# A nanobody against the molybdopterin synthase sulfur carrier subunit

Our target was the molybdopterin synthase sulfur carrier subunit from unclassified Chloroflexota.

Target sequence: MSKLSSSNFTESANLILDKPLVAQRMEVEVAAGQRYIEVLKRFITKPGAAYVVLVDGVVVDQNEIIQPGVEIRCVPQIIGG

Starting nanobody, numbered sequentially along the chain: QVQLVESGGGLVQAGGSLRLSCAASGFTDPIYGMAWYRQAPGKEREWVAAIDVELGSTKYADSVKGRFTISRDNAKNTVYLQMNSLKPEDTAVYYCYVLSYLQYWGQGTQVTVSA

The two are predicted to dock like this:
């Protein structure tokens, strides 16, 4: 599976973020090939924010690599119940 | 109190069908996703099927595509897994999963498929 053999429009993914992780709901195109946590840190800046990453309906590990064409959402998590 | 009540597991012959249910109740926070995972003896827990509550989209593990269908009854916050054309390799404990501001797991229900 070779999806990044050249730089083209298939090298991006769609990121959807909402309150309270960000000030207002946003939808932004991000580059594939980065770890989720590296990209998300640029948008979710509140110290101690807890969330899970939802990709096409499936929860993923934030250290995984963003694949082209995926839909990424973050769901805030309450720490300690 | 948040509760997940699973049902529908059992023993079935290869080629048969089962329908799992997971009734989610007591949620005061939004539900974002619902899913089924399974764990076979000696293996790691694996994702089987998921539904995104906001978008309504569904996704399946390759091993079950075309045979399993996840669905949801919005009025009851109940998720189902219709399992058709069952194979011995589908034998596992199946877990309901609900994603809200916390992650919730069911107790699991055993599915055993005999040759």
């Amino acid at each position: 599976m070779s999806k990044l053999s050249s730089s083209n429009f298939t090298e991006s993914a769609n990121l959807i973020l909402d309150k309270p992780l960000v000030a207002q709901r946003m939808e932004v195109e991000v580059a594939a090939g980065q770890r989720y946590i590296e990209v998300l840190k640029r948008f979710i800046t509140k110290p101690g924010a807890a969330y899970v990453v939802l990709v096409d309906g499936v929860v993923v590990d934030q250290n995984e690599i963003i694949q082209p064409g995926v839909e990424i959402r973050c769901v805030p998590q309450i720490i300690g119940g | 109190q948040v509760q997940l009540v699973e049902s529908g597991g059992g023993l079935v012959q290869a080629g048969g069908s089962l329908r799992l249910s997971c009734a989610a109740s007591g949620f005061t926070d939004p539900i974002y996703g619902m899913a089924w995972y399974r764990q076979a003896p000696g293996k790691e827990r694996e994702w089987v099927a998921a539904i995104d509550v906001e978008l309504g989209s569904t996704k399946y593990a390759d091993s079950v595509k075309g045979r399993f269908t996840i669905s949801r009854d919005n009025a009851k916050n109940t998720v189902y897994l219709q399992m058709n054309s069952l194979k011995p390799e589908d034998t596992a404990v199946y877990y309901c999963y609900v994603l809200s501001y916390l992650q919730y797991w069911g107790q699991g229900t055993q599915v055993t498929v005999s040759a």

All structures and effects on binding here were computed from modelled interfaces, and none was measured.

## The CDR1 and CDR3 loops

We begin with G33N, in CDR1, where the binder's glycine had made no lasting contact. The prediction was that, should G33N be adopted, the target would be held more tightly. The asparagine packed against target L54 and hydrogen-bonded to the backbone of target G57, probably anchoring the loop. Elsewhere, binder Q103 reached target V52, while the salt bridges from binder D52 to target R73 and binder E54 to target R25 disappeared. This variant became the template, the best design so far and the basis for further mutations.

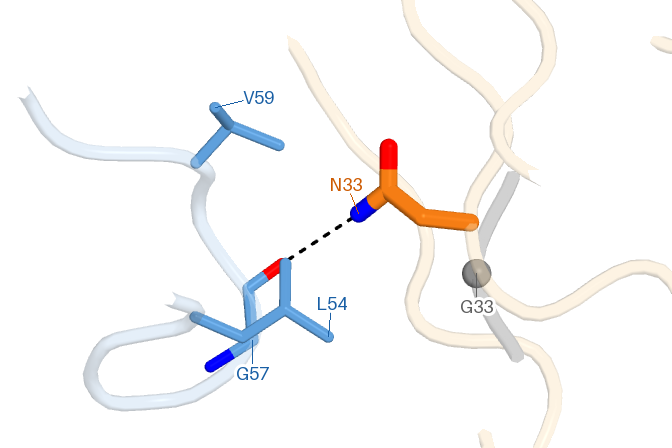
G33N near target L54, G57 and V59, with the old side chain gray, the new one orange and target residues blue. The close-ups each come from a single predicted structure, whose polar contacts are dashed; the discussion ignores those that don't recur across predictions.

In CDR3, S100A replaced a serine whose backbone hydrogen-bonded to target Q77. It made predicted binding weaker. The alanine kept that bond, and binder K59 moved from target V58 to target D56. These contacts do not clearly explain the loss.

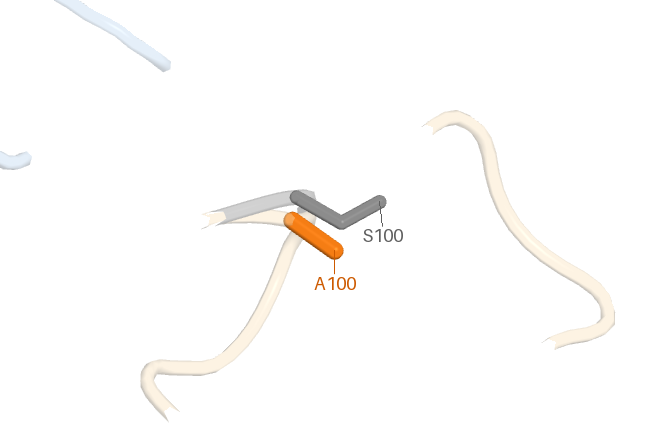
S100A, with no target residue near enough to be drawn.

N33Q/L102G lengthened the side chain that met target L54 and G57, and removed a CDR3 leucine that only grazed target Q77 and I78. This variant was predicted to be a much weaker binder than the template. It had no reliable pose. Glutamine may have overreached, or glycine may have loosened CDR3.

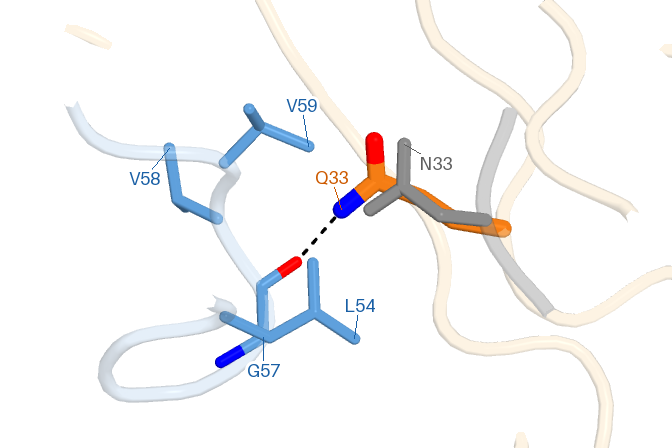
N33Q beside target L54, G57, V58 and V59.

## The CDR1 and CDR2 loops

Y32F/G56D changed a CDR1 tyrosine resting on target V75 and a CDR2 glycine with no stable contact. The pair was expected to raise affinity greatly, and it became the template. Binder F32 still rested on V75, and binder D56 found no steady partner. Phenylalanine may suit that nonpolar spot, or aspartate may influence the loop, but the contacts do not tell us which mutation mattered.

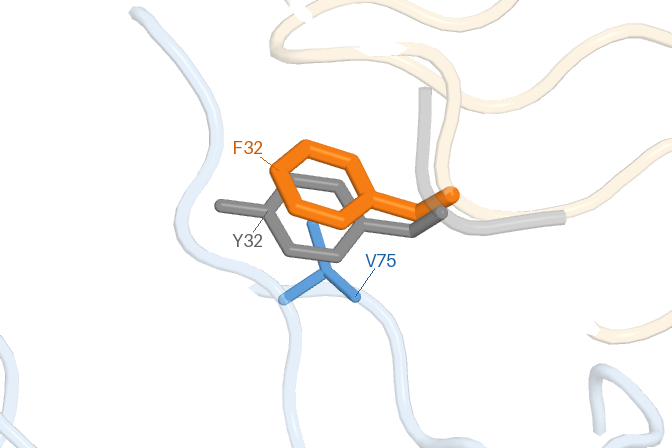
Y32F next to target V75.

L55F enlarged a CDR2 leucine that brushed target D56, G57, E71 and R73. Should it be adopted, the modelling suggested, the target would be held more weakly. The ring did pack against R73, but it may have fitted this polar edge less well than leucine.

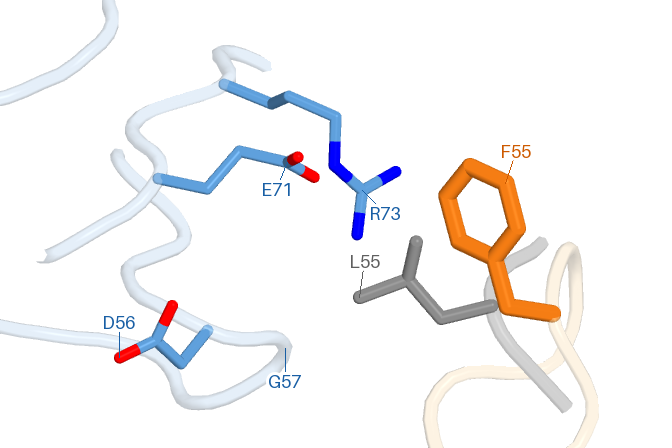
L55F among target D56, G57, E71 and R73.

## Around the target's hydrophobic strands

N33I/L102I replaced the asparagine at target L54 and G57, along with the leucine, which by now packed on target I78. Together they made computed binding far weaker. Binder I33 touched L54 and G57 without a hydrogen bond, I102 merely skimmed target Q77, and binder D52 regained its salt bridge to target R73. Either the missing bond or the lost I78 packing could have been responsible.

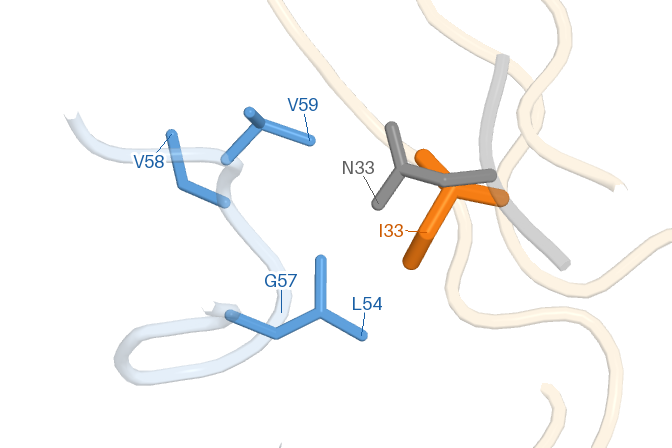
N33I with target L54, G57, V58 and V59.

F32L/Y97M exchanged two aromatic residues, one lying on target V75 and the other, in CDR3, on target V59. The variant was modelled as a far weaker binder than the template. L32 still reached V75, but M97 hardly met V59. The pose shifted, separating binder N33 from target L54 and binder Y101 from target P76. One or both rings probably helped seat the nanobody.

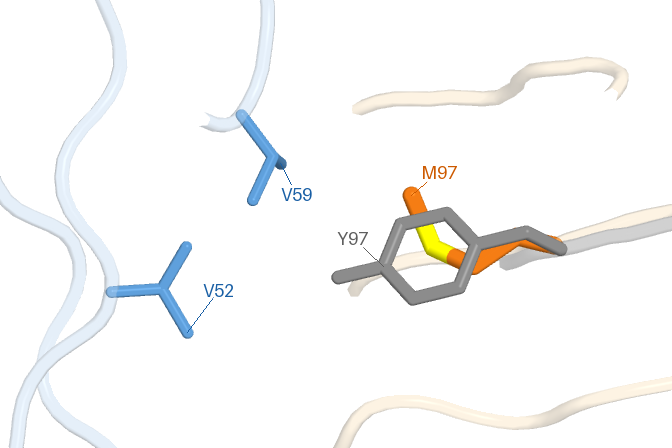
Y97M near target V52 and V59.

Y97K/S100P altered the tyrosine on target V59 and the serine bonded to target Q77. This pair was expected to lower affinity sharply. No dependable pose emerged. Lysine would bring a charge to a nonpolar contact, while proline restricts the backbone and lacks an amide hydrogen, so either could have been disruptive.

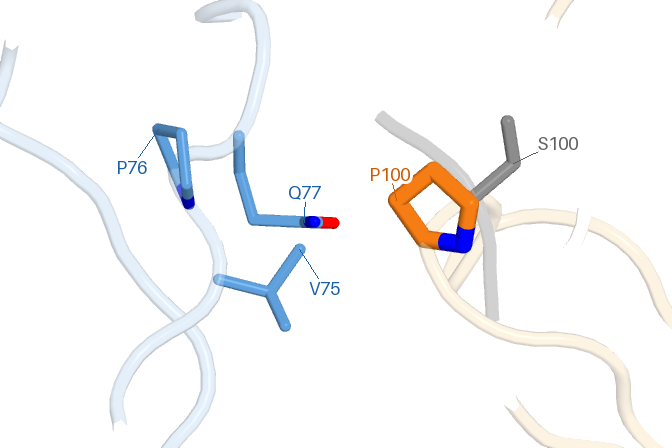
S100P, overlaid on the template's pose, with target V75, P76 and Q77.

L99E/S100A changed that serine again, together with the CDR3 leucine nestled among target V52, L54 and V75. Should both be adopted, the target was predicted to be held far more weakly. The variant could not be placed with confidence. S100A alone had cost less, in an earlier template, so a carboxylate among three hydrophobic side chains was the likelier problem.

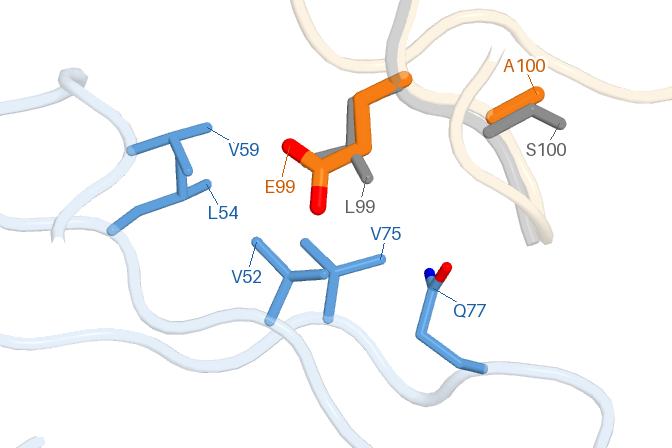
L99E/S100A, overlaid on the template's pose, with target V52, L54, V59, V75 and Q77.

## The target's loops and R73

N33F/D52T replaced two neighbors of target G57: the asparagine bonded to its backbone and a CDR2 aspartate packed against it. The mutations made predicted binding much weaker. The pose was uncertain. A ring at binder position 33 may have been too bulky, though the threonine could also have contributed.

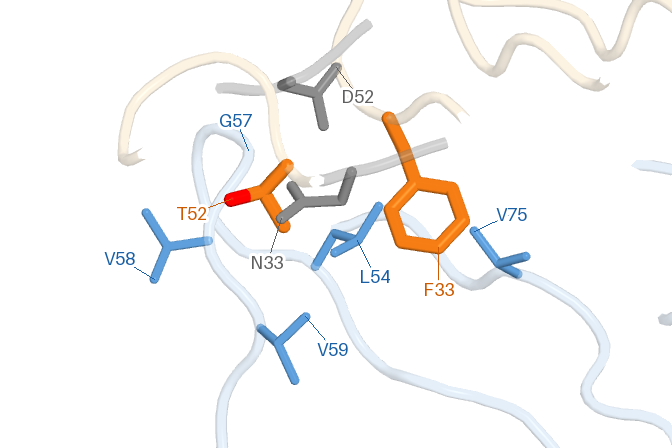
N33F/D52T with target L54, G57, V58, V59 and V75.

L55V shortened the leucine that lightly touched target D56, G57, E71 and R73. This variant was a weaker predicted binder than the template. Valine made no persistent contact, binder L102 lost target I78, and binder K59 gained a hydrogen bond to the backbone of target D56. Since both larger and smaller replacements fared worse, leucine's shape may have mattered despite its faint contacts.

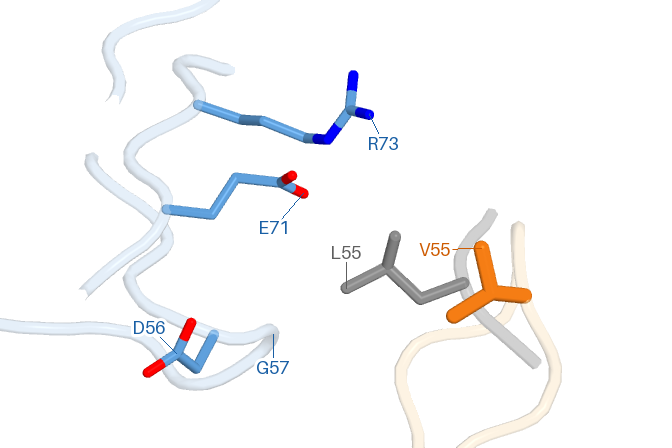
L55V near target D56, G57, E71 and R73.

S100Y put a large ring on the residue whose backbone bonded to target Q77. It was expected to reduce affinity severely. No trustworthy pose remained to inspect. Taken with the alanine result, this suggested that CDR3 preferred a small polar residue here, perhaps to keep its shape.

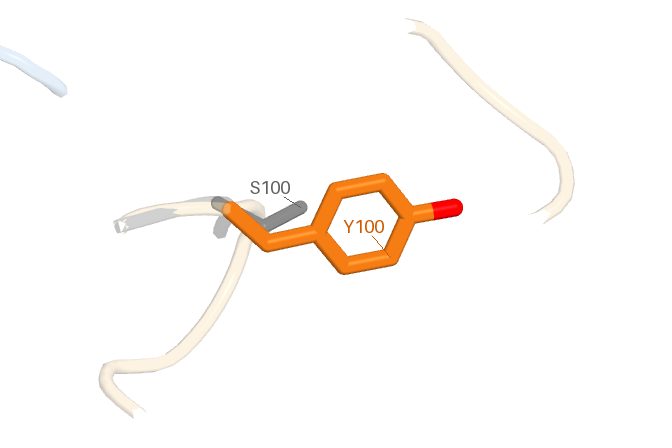
S100Y, overlaid on the template's pose, with no target residue close enough to show.

F32Y/N33K restored the tyrosine over target V75 and replaced the asparagine at target L54 and G57. Should this pair be adopted, the modelled hold on the target would be far weaker. The binder found no convincing placement. Tyrosine had been compatible with a defined pose earlier, which cast more suspicion on the long, charged lysine.

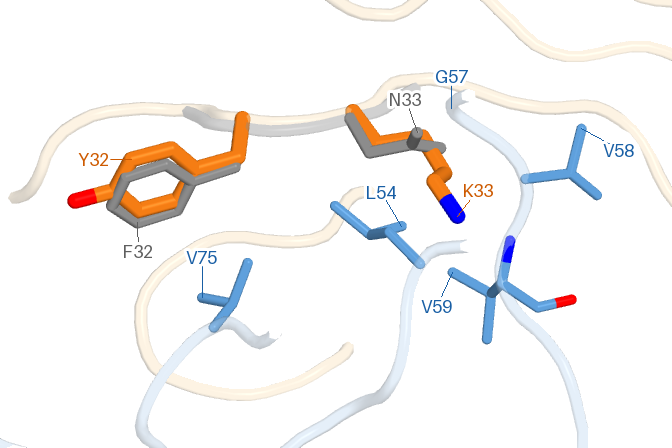
F32Y/N33K, overlaid on the template's pose, with target L54, G57, V58, V59 and V75.

N33K/E54P combined the same lysine substitution with a change to the CDR2 glutamate that formed a salt bridge with target R73. It made computed binding much weaker. Again the pose was unresolved. Lysine may have fitted poorly beside target L54, while proline could not supply the salt bridge and may have distorted CDR2.

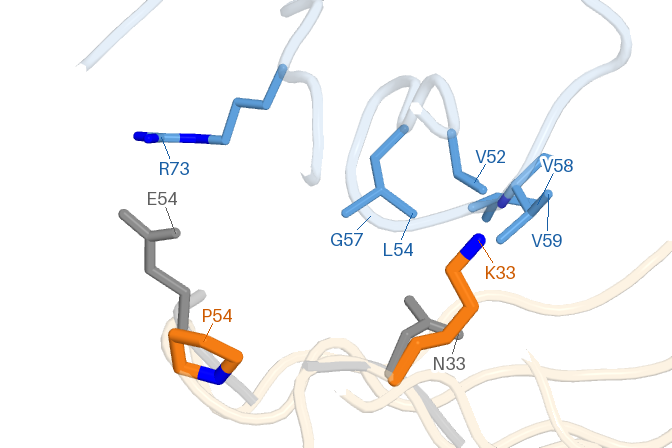
N33K/E54P, overlaid on the template's pose, with target V52, L54, G57, V58, V59 and R73.

K59Y replaced a CDR2 lysine that lay against target V58. The variant was predicted to be a far weaker binder than the template. Tyrosine packed on target D56 and G57 instead, while binder D52 left G57 to pair with target R73. The rigid ring may have disturbed the fit along this loop.

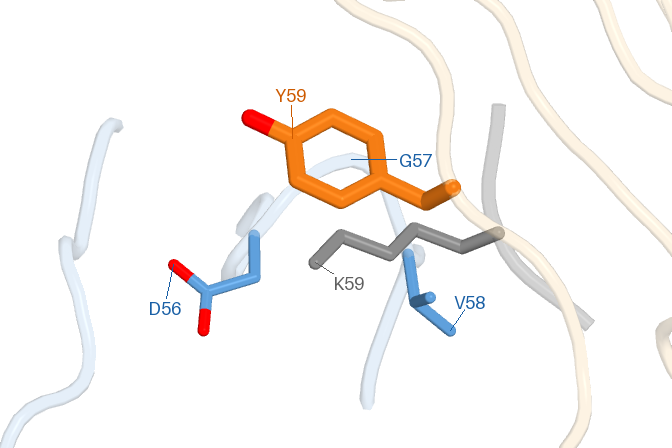
K59Y beside target D56, G57 and V58.

N33L swapped the asparagine at target L54 and G57 for a nonpolar residue of similar size. It was expected to lower affinity steeply. Leucine touched G57 but lost both the hydrogen bond and the L54 packing, and binder D52 again paired with target R73. This single mutation gave the clearest sign that the polar amide mattered, beyond simply filling space.

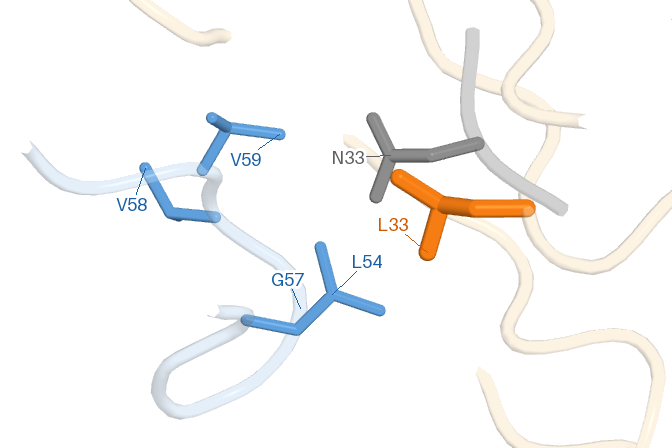
N33L with target L54, G57, V58 and V59.

## What the target wants

The best design was G33N/Y32F/G56D, with a confidently modelled interface and far stronger predicted binding than the starting nanobody.

Final sequence: QVQLVESGGGLVQAGGSLRLSCAASGFTDPIFNMAWYRQAPGKEREWVAAIDVELDSTKYADSVKGRFTISRDNAKNTVYLQMNSLKPEDTAVYYCYVLSYLQYWGQGTQVTVSA

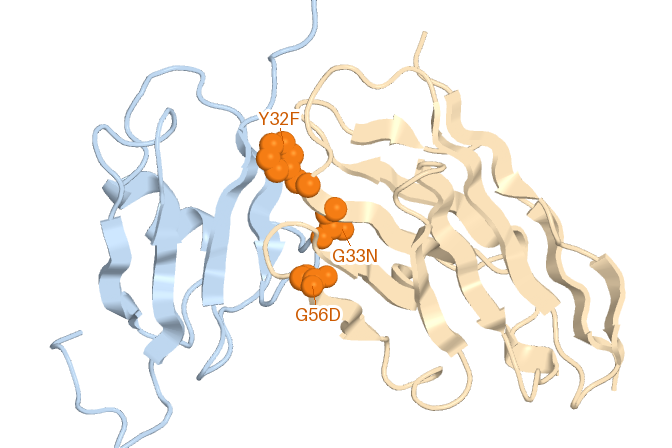
The final complex, with the target pale blue, the binder pale orange and side chains that differ from the start as orange spheres.

The predictions favor hydrophobic cover for the target's strands and adjoining loops. Binder L99 sat among target V52, L54 and V75, with the aromatic F32 on target V75 and Y97 on target V59. Binder W47 and K59 covered target V58, while Y101 lay on target P76 and I78, joined at I78 by L102. Of these, W47 and Y101 were never varied.

They also favor precisely placed polar groups, above all asparagine at binder position 33, bonded to the backbone of target G57. Binder E54 supplied a negative charge for target R73, and the backbones of binder S100 and Y101 bonded to target Q77 and I78. Serine at binder position 100, leucine at 55 and lysine at 59 each outperformed the replacements tried. F32 and the binder's D56 are best kept together, since their benefit was never separated.

The predictions argue against long or nonpolar residues at binder position 33 and bulky rings at 55, 59 or 100. Less certainly, because those mutations came in pairs, they discourage charges at 97 or 99 and proline at 54 or 100. An added contact was no guarantee of progress: the salt bridge from binder D52 to target R73 reappeared only in variants predicted to bind much more weakly.